Side-chain swaps in a nanobody against a Pseudomonas RelE/ParE family toxin

The target was a RelE/ParE family toxin from a Pseudomonas type II toxin-antitoxin system, possibly a single domain of the protein. The site was a surface formed by helices and neighbouring strands.

Target sequence: MRTIALTEKARSDLLSIHEYYVANAGPKVAAGIILHLLEKLDPLTIFSSMGRPALRPGVRELVFVRYPFLALYRINDQEIQVIRIRHQRNA

The binder was a 113-residue nanobody, numbered here sequentially rather than by an antibody convention.

Starting sequence: DVQLQASGGGSVQAGGSLRLSCVASQNISSFAWMGWYRQVPGSQRERVALIFNDIISYAGSVEGRFTISRDNAKNSIYLQMNNLKPEDSAVYYCRAIGRGTYWGQGTQVTVSS

The predicted pose of the binder on its target:
């Protein structure tokens, strides 16, 4: 069973998403969205290949259903390394 | 490698209060995300409260009654639980995510009518 690790860029991405939703939907809704995104990463610890291949070799993407974001991640022996959390339109 | 030790559970009557503690074996400022979960036998663990940097979120069923807090000097997070209800009875677990995912051992909370 692998663990989840967030890179500094992925952490920064989540903080930027939070700031956006604080401004547009208020702090309670914003915190709930961040929580939702973080919880949707948990299945990767068991089903590491459930995302789809990204354009870059060795990178996969998990598309979030409820919000227009995706997580870019790599799989290694001991961890799922989440590299980025991006808006789908910023490709 | 990283150990999380949860404590502070016990038995209390409805309307009472408890304060849970979770002590980490390393500096908690290195974790990106920490929180409290609870589990009733036969069910999945459910989220109670999360802290991610300065962002705090609660499950709707506990909002207004429970408060998560962090004390970096003591390498600890806490869950202050007020106005406890029988449905709050569960084993409570702390969790941390940083360069890995870590779970604490559970502490039992039992709330009597």
């Amino acid at each position: 069973m692998r663990t989840i690790a967030l890179t500094e860029k992925a952490r920064s991405d989540l903080l930027s998403i939070h700031e956006y939703y604080v401004a547009n939907a208020g702090p309670k809704v914003a915190a709930g969205i961040i929580l939702h995104l973080l919880e949707k990463l948990d299945p990767l610890t068991i089903f590491s290949s459930m995302g789809r291949p990204a354009l870059r070799p060795g990178v996969r993407e998990l598309v979030f259903v409820r919000y227009p974001f995706l997580a870019l991640y790599r799989i290694n022996d001991q961890e799922i390394q989440v590299i980025r959390i991006r808006h789908q339109r910023n490709a | 490698d990283v150990q999380l030790q949860a404590s502070g559970g016990g038995s209390v009557q409805a309307g009472g209060s408890l304060r849970l503690s979770c002590v980490a074996s390393q500096n908690i400022s290195s974790f990106a995300w920490m929180g409290w979960y609870r589990q009733v036998p036969g069910s999945q663990r459910e989220r109670v409260a999360l802290i991610f940097n300065d962002i705090i979120s609660y499950a709707g069923s506990v909002e207004g009654r429970f408060t998560i807090s962090r004390d970096n000097a003591k390498n600890s997070i806490y869950l202050q639980m007020n106005n406890l209800k029988p449905e709050d009875s569960a084993v409570y677990y702390c969790r941390a995510i940083g360069r890995g995912t870590y779970w604490g051992q559970g502490t039992q909370v039992t709330v009597s009518s």

All structures and binding outcomes below were computed, not measured. Each mutant was built on the running best and compared with it. The starting design had no reliable modelled pose on the target.

The first mutant, L50N/F52A, was predicted to underperform the running best. Both swaps removed hydrophobic surface from CDR2, but neither design had a dependable pose, so contacts could not explain the difference.

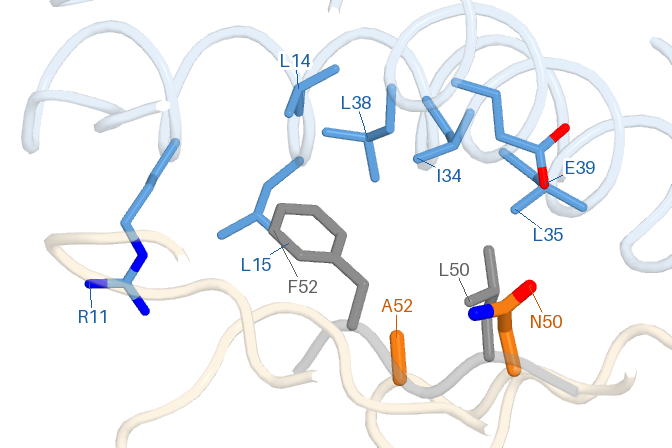
L50N/F52A with target Leu14, Ile34 and Leu35; close-ups show old side chains in gray, new ones in orange and target residues in blue. The close-ups each come from a single predicted structure, whose polar contacts are dashed; only those that persist from model to model count as bonds in the text.

A32V appeared inconsequential for predicted binding and was not kept. The branched side chain added a little bulk to CDR1, and the pose remained uncertain.

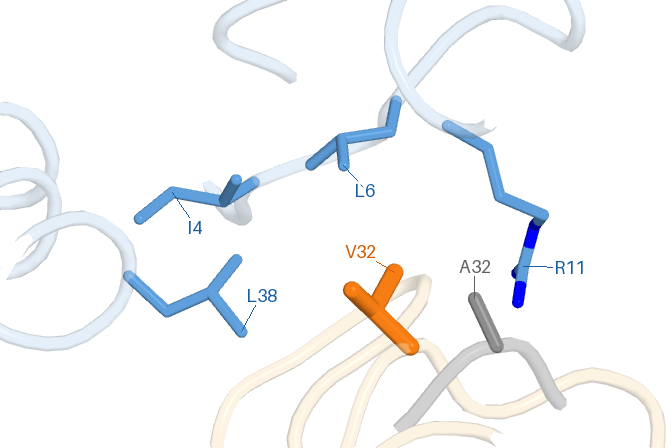
A32V with target Leu6, Arg11 and Leu38.

I55L/S57M seemed to hurt modelled binding. It moved a side-chain branch and replaced a hydroxyl with a long hydrophobic chain, both in CDR2, without yielding trustworthy contacts.

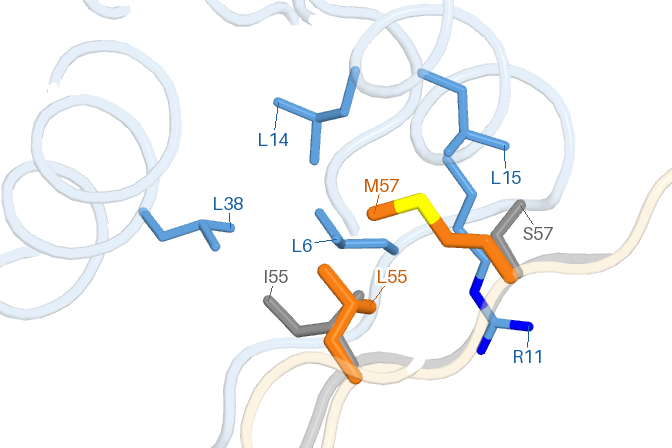
I55L/S57M with target Arg11, Leu14 and Leu15, the old binder overlaid on the new pose.

With R95S/G100L, the predicted complex was likely looser. CDR3 lost a positive charge and a flexible glycine, but without a settled pose neither loss could be blamed.

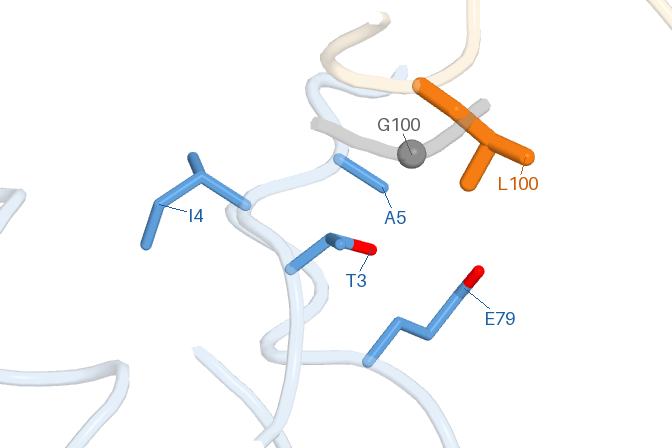
G100L with target Ile4, Ala5 and Glu79.

I55F/G100A underperformed the running best in the prediction. An aromatic ring in CDR2 and a methyl group in CDR3 still left the binder's placement unresolved.

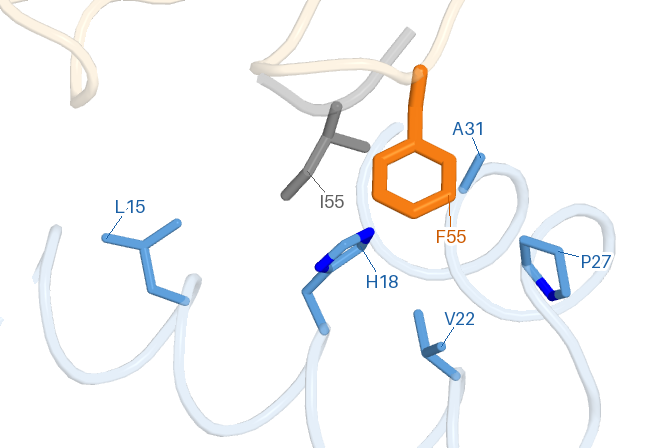
I55F with target His18, Val22 and Pro27.

A32S/F52Y appeared detrimental to computed binding. It added hydroxyls to CDR1 and CDR2, and again there were no reliable contacts to interpret.

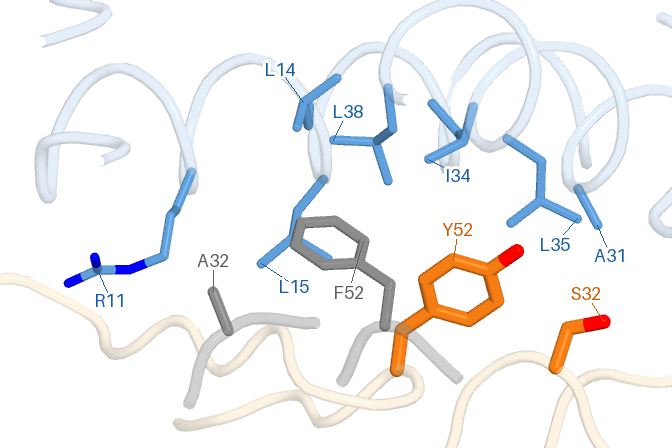
A32S/F52Y with target Leu14, Leu15 and Ile34.

L50M/T101L seemed to help predicted binding greatly and became the running best. A credible pose now emerged. Met50 in CDR2 rested against target Leu35, while Leu101 in CDR3 packed against target Ile4 and Leu6 and formed a backbone hydrogen bond with Ile4. Trading polar threonine for leucine plausibly suited this hydrophobic strand, though the two swaps were not tested separately.

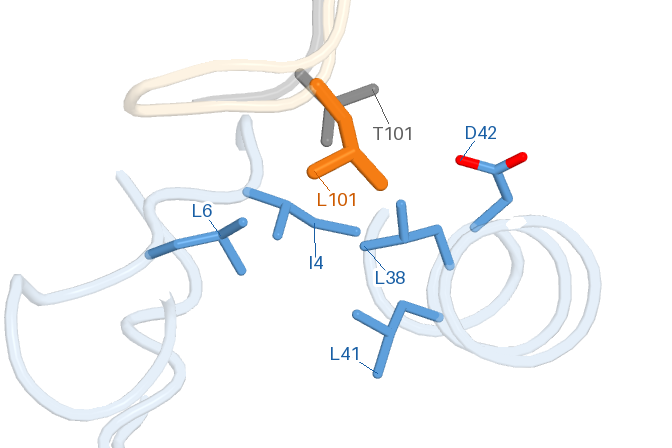
T101L with target Ile4, Leu6 and Leu38, the old binder overlaid on the new pose.

The complex bearing W33V/M50S was predicted to be looser. Trp33 in CDR1 had covered target Ile34, Leu35 and Leu38, whereas valine reached only Leu35, which Ser50 merely grazed. Binder Phe52 picked up target Ala31 and Ile34, but the smaller side chains probably left this hydrophobic helix face poorly covered.

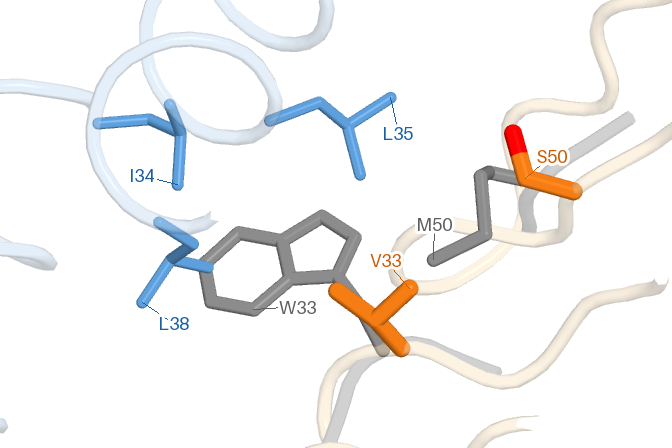
W33V/M50S with target Ile34, Leu35 and Leu38.

G100Y/L101E was predicted to fall far short of the running best. Gly100 had lain lightly against target Ile4, Ala5 and Leu6, next to the packing of Leu101, and now no reliable pose remained. A ring might have crowded the strand, and a carboxylate is a poor partner for hydrocarbon side chains.

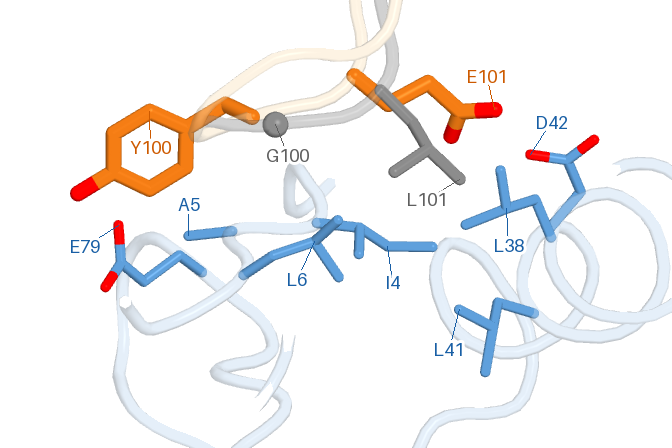
G100Y/L101E with target Ile4, Ala5 and Leu6, the mutant overlaid on the earlier pose.

F31Y/R95K appeared detrimental to modelled binding. Neither ring at CDR1 position 31 touched the target steadily, and Lys95 preserved the salt bridge that Arg95 had made with target Asp42. The contacts did not account for the decline.

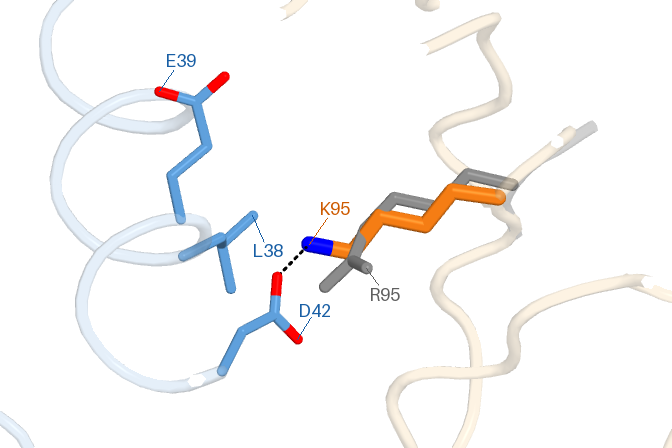
R95K with target Leu38, Glu39 and Asp42.

I56T/L101S seemed to hurt predicted binding badly. Ser101 lay against target Thr3, having lost leucine's packing and backbone bond, while Thr56 in CDR2 brushed target Ala31, where isoleucine had made no steady contact. The pose shifted: binder Trp33 left target Ile34 and Leu35, and framework Tyr37 lost its hydrogen bond to target Glu39. Binder Phe52 and Asn53 gained helix contacts, apparently too little to offset the lost strand anchor.

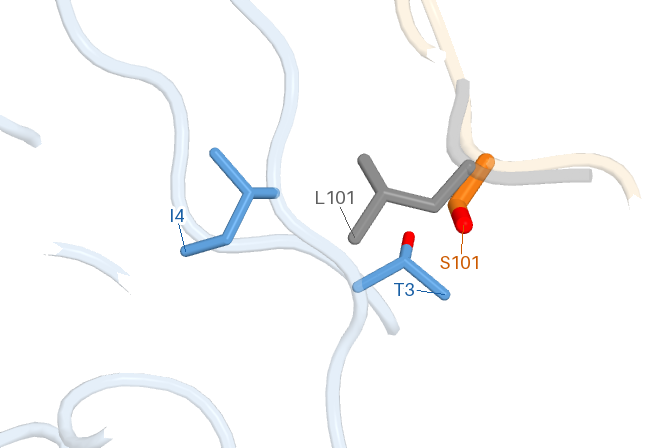
L101S with target Thr3 and Ile4, the old binder overlaid on the new pose.

With F31Y/L101I, the modelled complex was likely much looser, and the pose became uncertain. F31Y had appeared earlier without that effect, so suspicion fell on isoleucine. It is as hydrophobic as leucine but branches nearer the backbone, as the original threonine did, suggesting that shape mattered beside target Ile4 and Leu6.

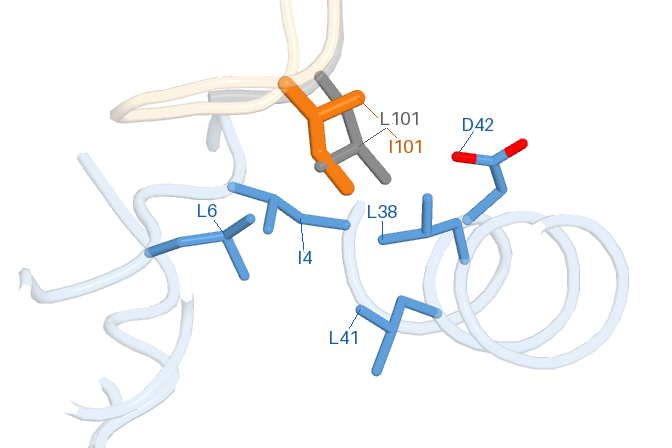
L101I with target Ile4, Leu6 and Leu38.

A32V/I55V was predicted to underperform the running best. Val32 skimmed target Leu15, where alanine had no steady partner, and Val55 kept isoleucine's contact with target Pro27. These small differences offered no clear explanation.

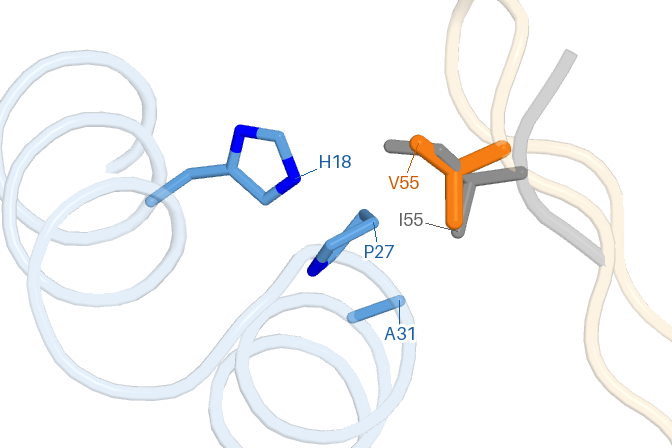
I55V with target His18, Pro27 and Ala31.

M50Q/G100W appeared severely detrimental to computed binding. No dependable pose survived, so both the Met50 contact with target Leu35 and the light touch of Gly100 on the strand were gone. Either a polar amide facing leucine or a bulky indole beside the strand could have been responsible.

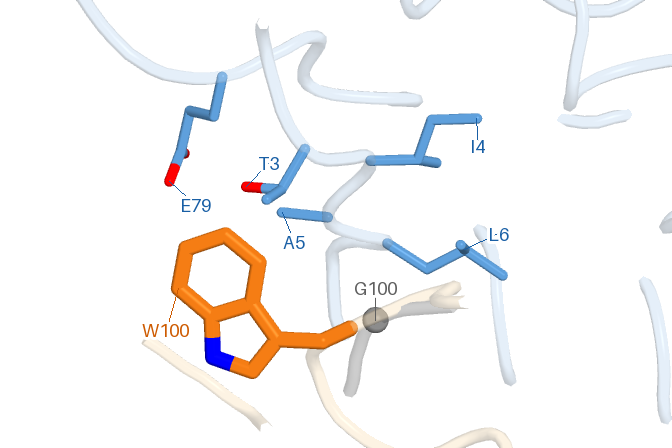
G100W with target Ile4, Ala5 and Leu6.

G100S seemed to help predicted binding and was carried forward. Serine touched target Ile4 and Ala5 only lightly and no longer reached Leu6, while binder Trp33 traded target Ile34 and Leu38 for Ala31. The contacts did not explain the gain, although serine may have restrained the loop while remaining small.

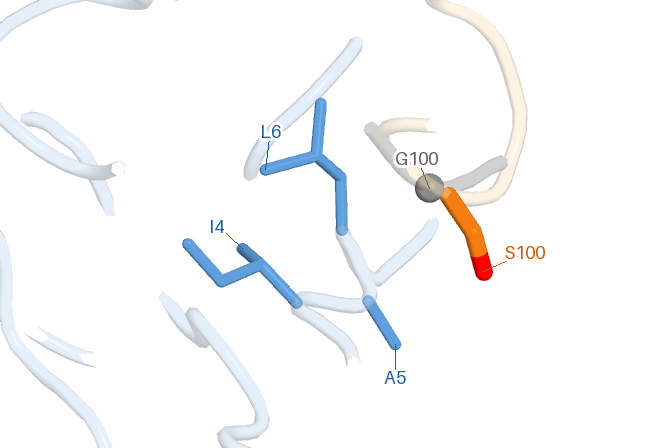
G100S with target Ile4, Ala5 and Leu6.

The predicted complex with I97V/S100G was likely no different, so the running best stayed. Val97 in CDR3 met target Leu38 as isoleucine had, and Gly100 again brushed Leu6. Binder Leu101 gained target Leu41, and Trp33 exchanged Ala31 for Ile34, but binder Arg99 approached the similarly charged target Arg11. These effects may have cancelled.

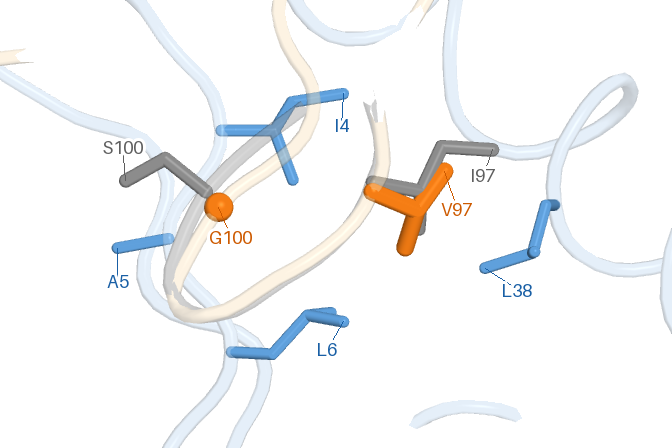
I97V/S100G with target Ile4, Leu6 and Leu38.

W33Y/I97M was predicted to outperform the running best and replaced it. Where Ile97 had touched target Leu38, the longer, flexible methionine reached Leu6, Arg11 and Leu14. Tyr33 kept target Leu35 and took up Leu38, while binder Met50 took over Ala31 from the old tryptophan and Phe52 gained target Leu14 and Ile34. Together the swaps seemed to fill the space between strand and helices more completely.

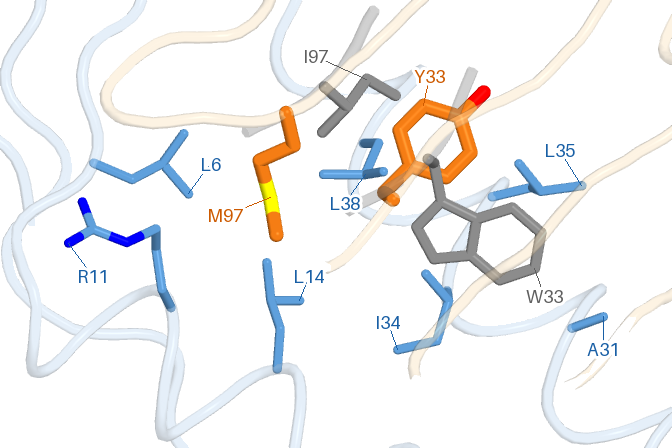
W33Y/I97M with target Leu6, Arg11, Leu14, Leu35 and Leu38.

I55L/S100G appeared strongly detrimental to predicted binding. Ile55, by now resting on target His18 and Val22, gave way to a leucine on Pro27 and Ala31, and binder Asn53 lost its hydrogen bond to target Glu19. Position 100 skimmed the same strand residues as before. Rearrangement of CDR2 was a plausible cause, but giving up serine may have contributed.

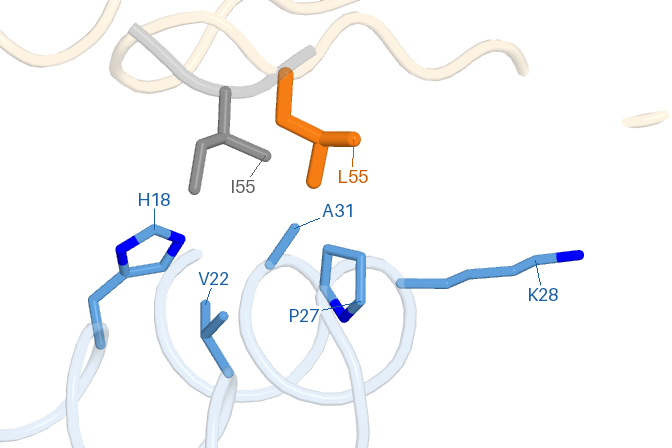
I55L with target His18, Val22, Pro27 and Ala31.

The best design overall carried W33Y/L50M/I97M/G100S/T101L. It was predicted to bind far better than the start, with a confidently modelled interface.

Final sequence: DVQLQASGGGSVQAGGSLRLSCVASQNISSFAYMGWYRQVPGSQRERVAMIFNDIISYAGSVEGRFTISRDNAKNSIYLQMNNLKPEDSAVYYCRAMGRSLYWGQGTQVTVSS

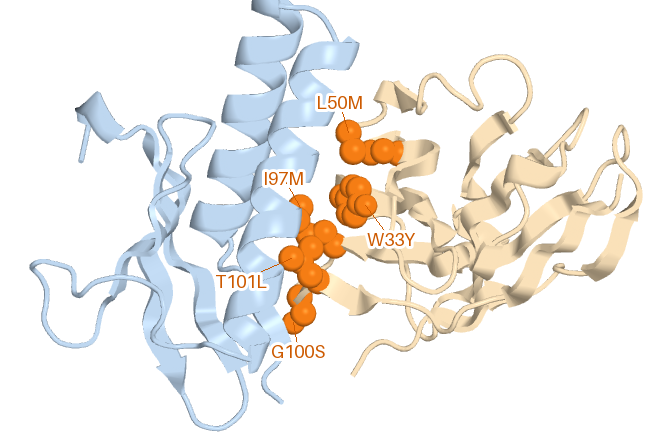
The final complex, with the target pale blue, the binder pale orange and side chains differing from the start as orange spheres.

The predictions favored a binder that paired CDR3 with the target's strand and covered the adjoining hydrophobic helix faces. The backbones of binder Arg99 and Leu101 hydrogen-bonded to target Leu6 and Ile4, respectively. Position 101 was best served by leucine, packed against target Ile4, Leu6 and Leu38, position 100 by small serine, and position 97 by methionine reaching toward target Leu14. On the helices, the favored arrangement was aromatic Tyr33 and flexible Met50 over target Leu35, Phe52 against Leu14, Leu15, His18 and Ile34, and Ile55 against His18 and Val22. Polar pairs completed it: binder Arg95 with target Asp42, Asn53 with Glu19, framework Tyr37 and Arg47 with Glu39, and framework Glu63 with Lys28.

The predictions argued against bulky side chains at binder position 100, polar or beta-branched ones at 101, small or polar replacements at 33 and 50, and replacing Ile55. Those warnings came from paired swaps, so each was an inference about its position.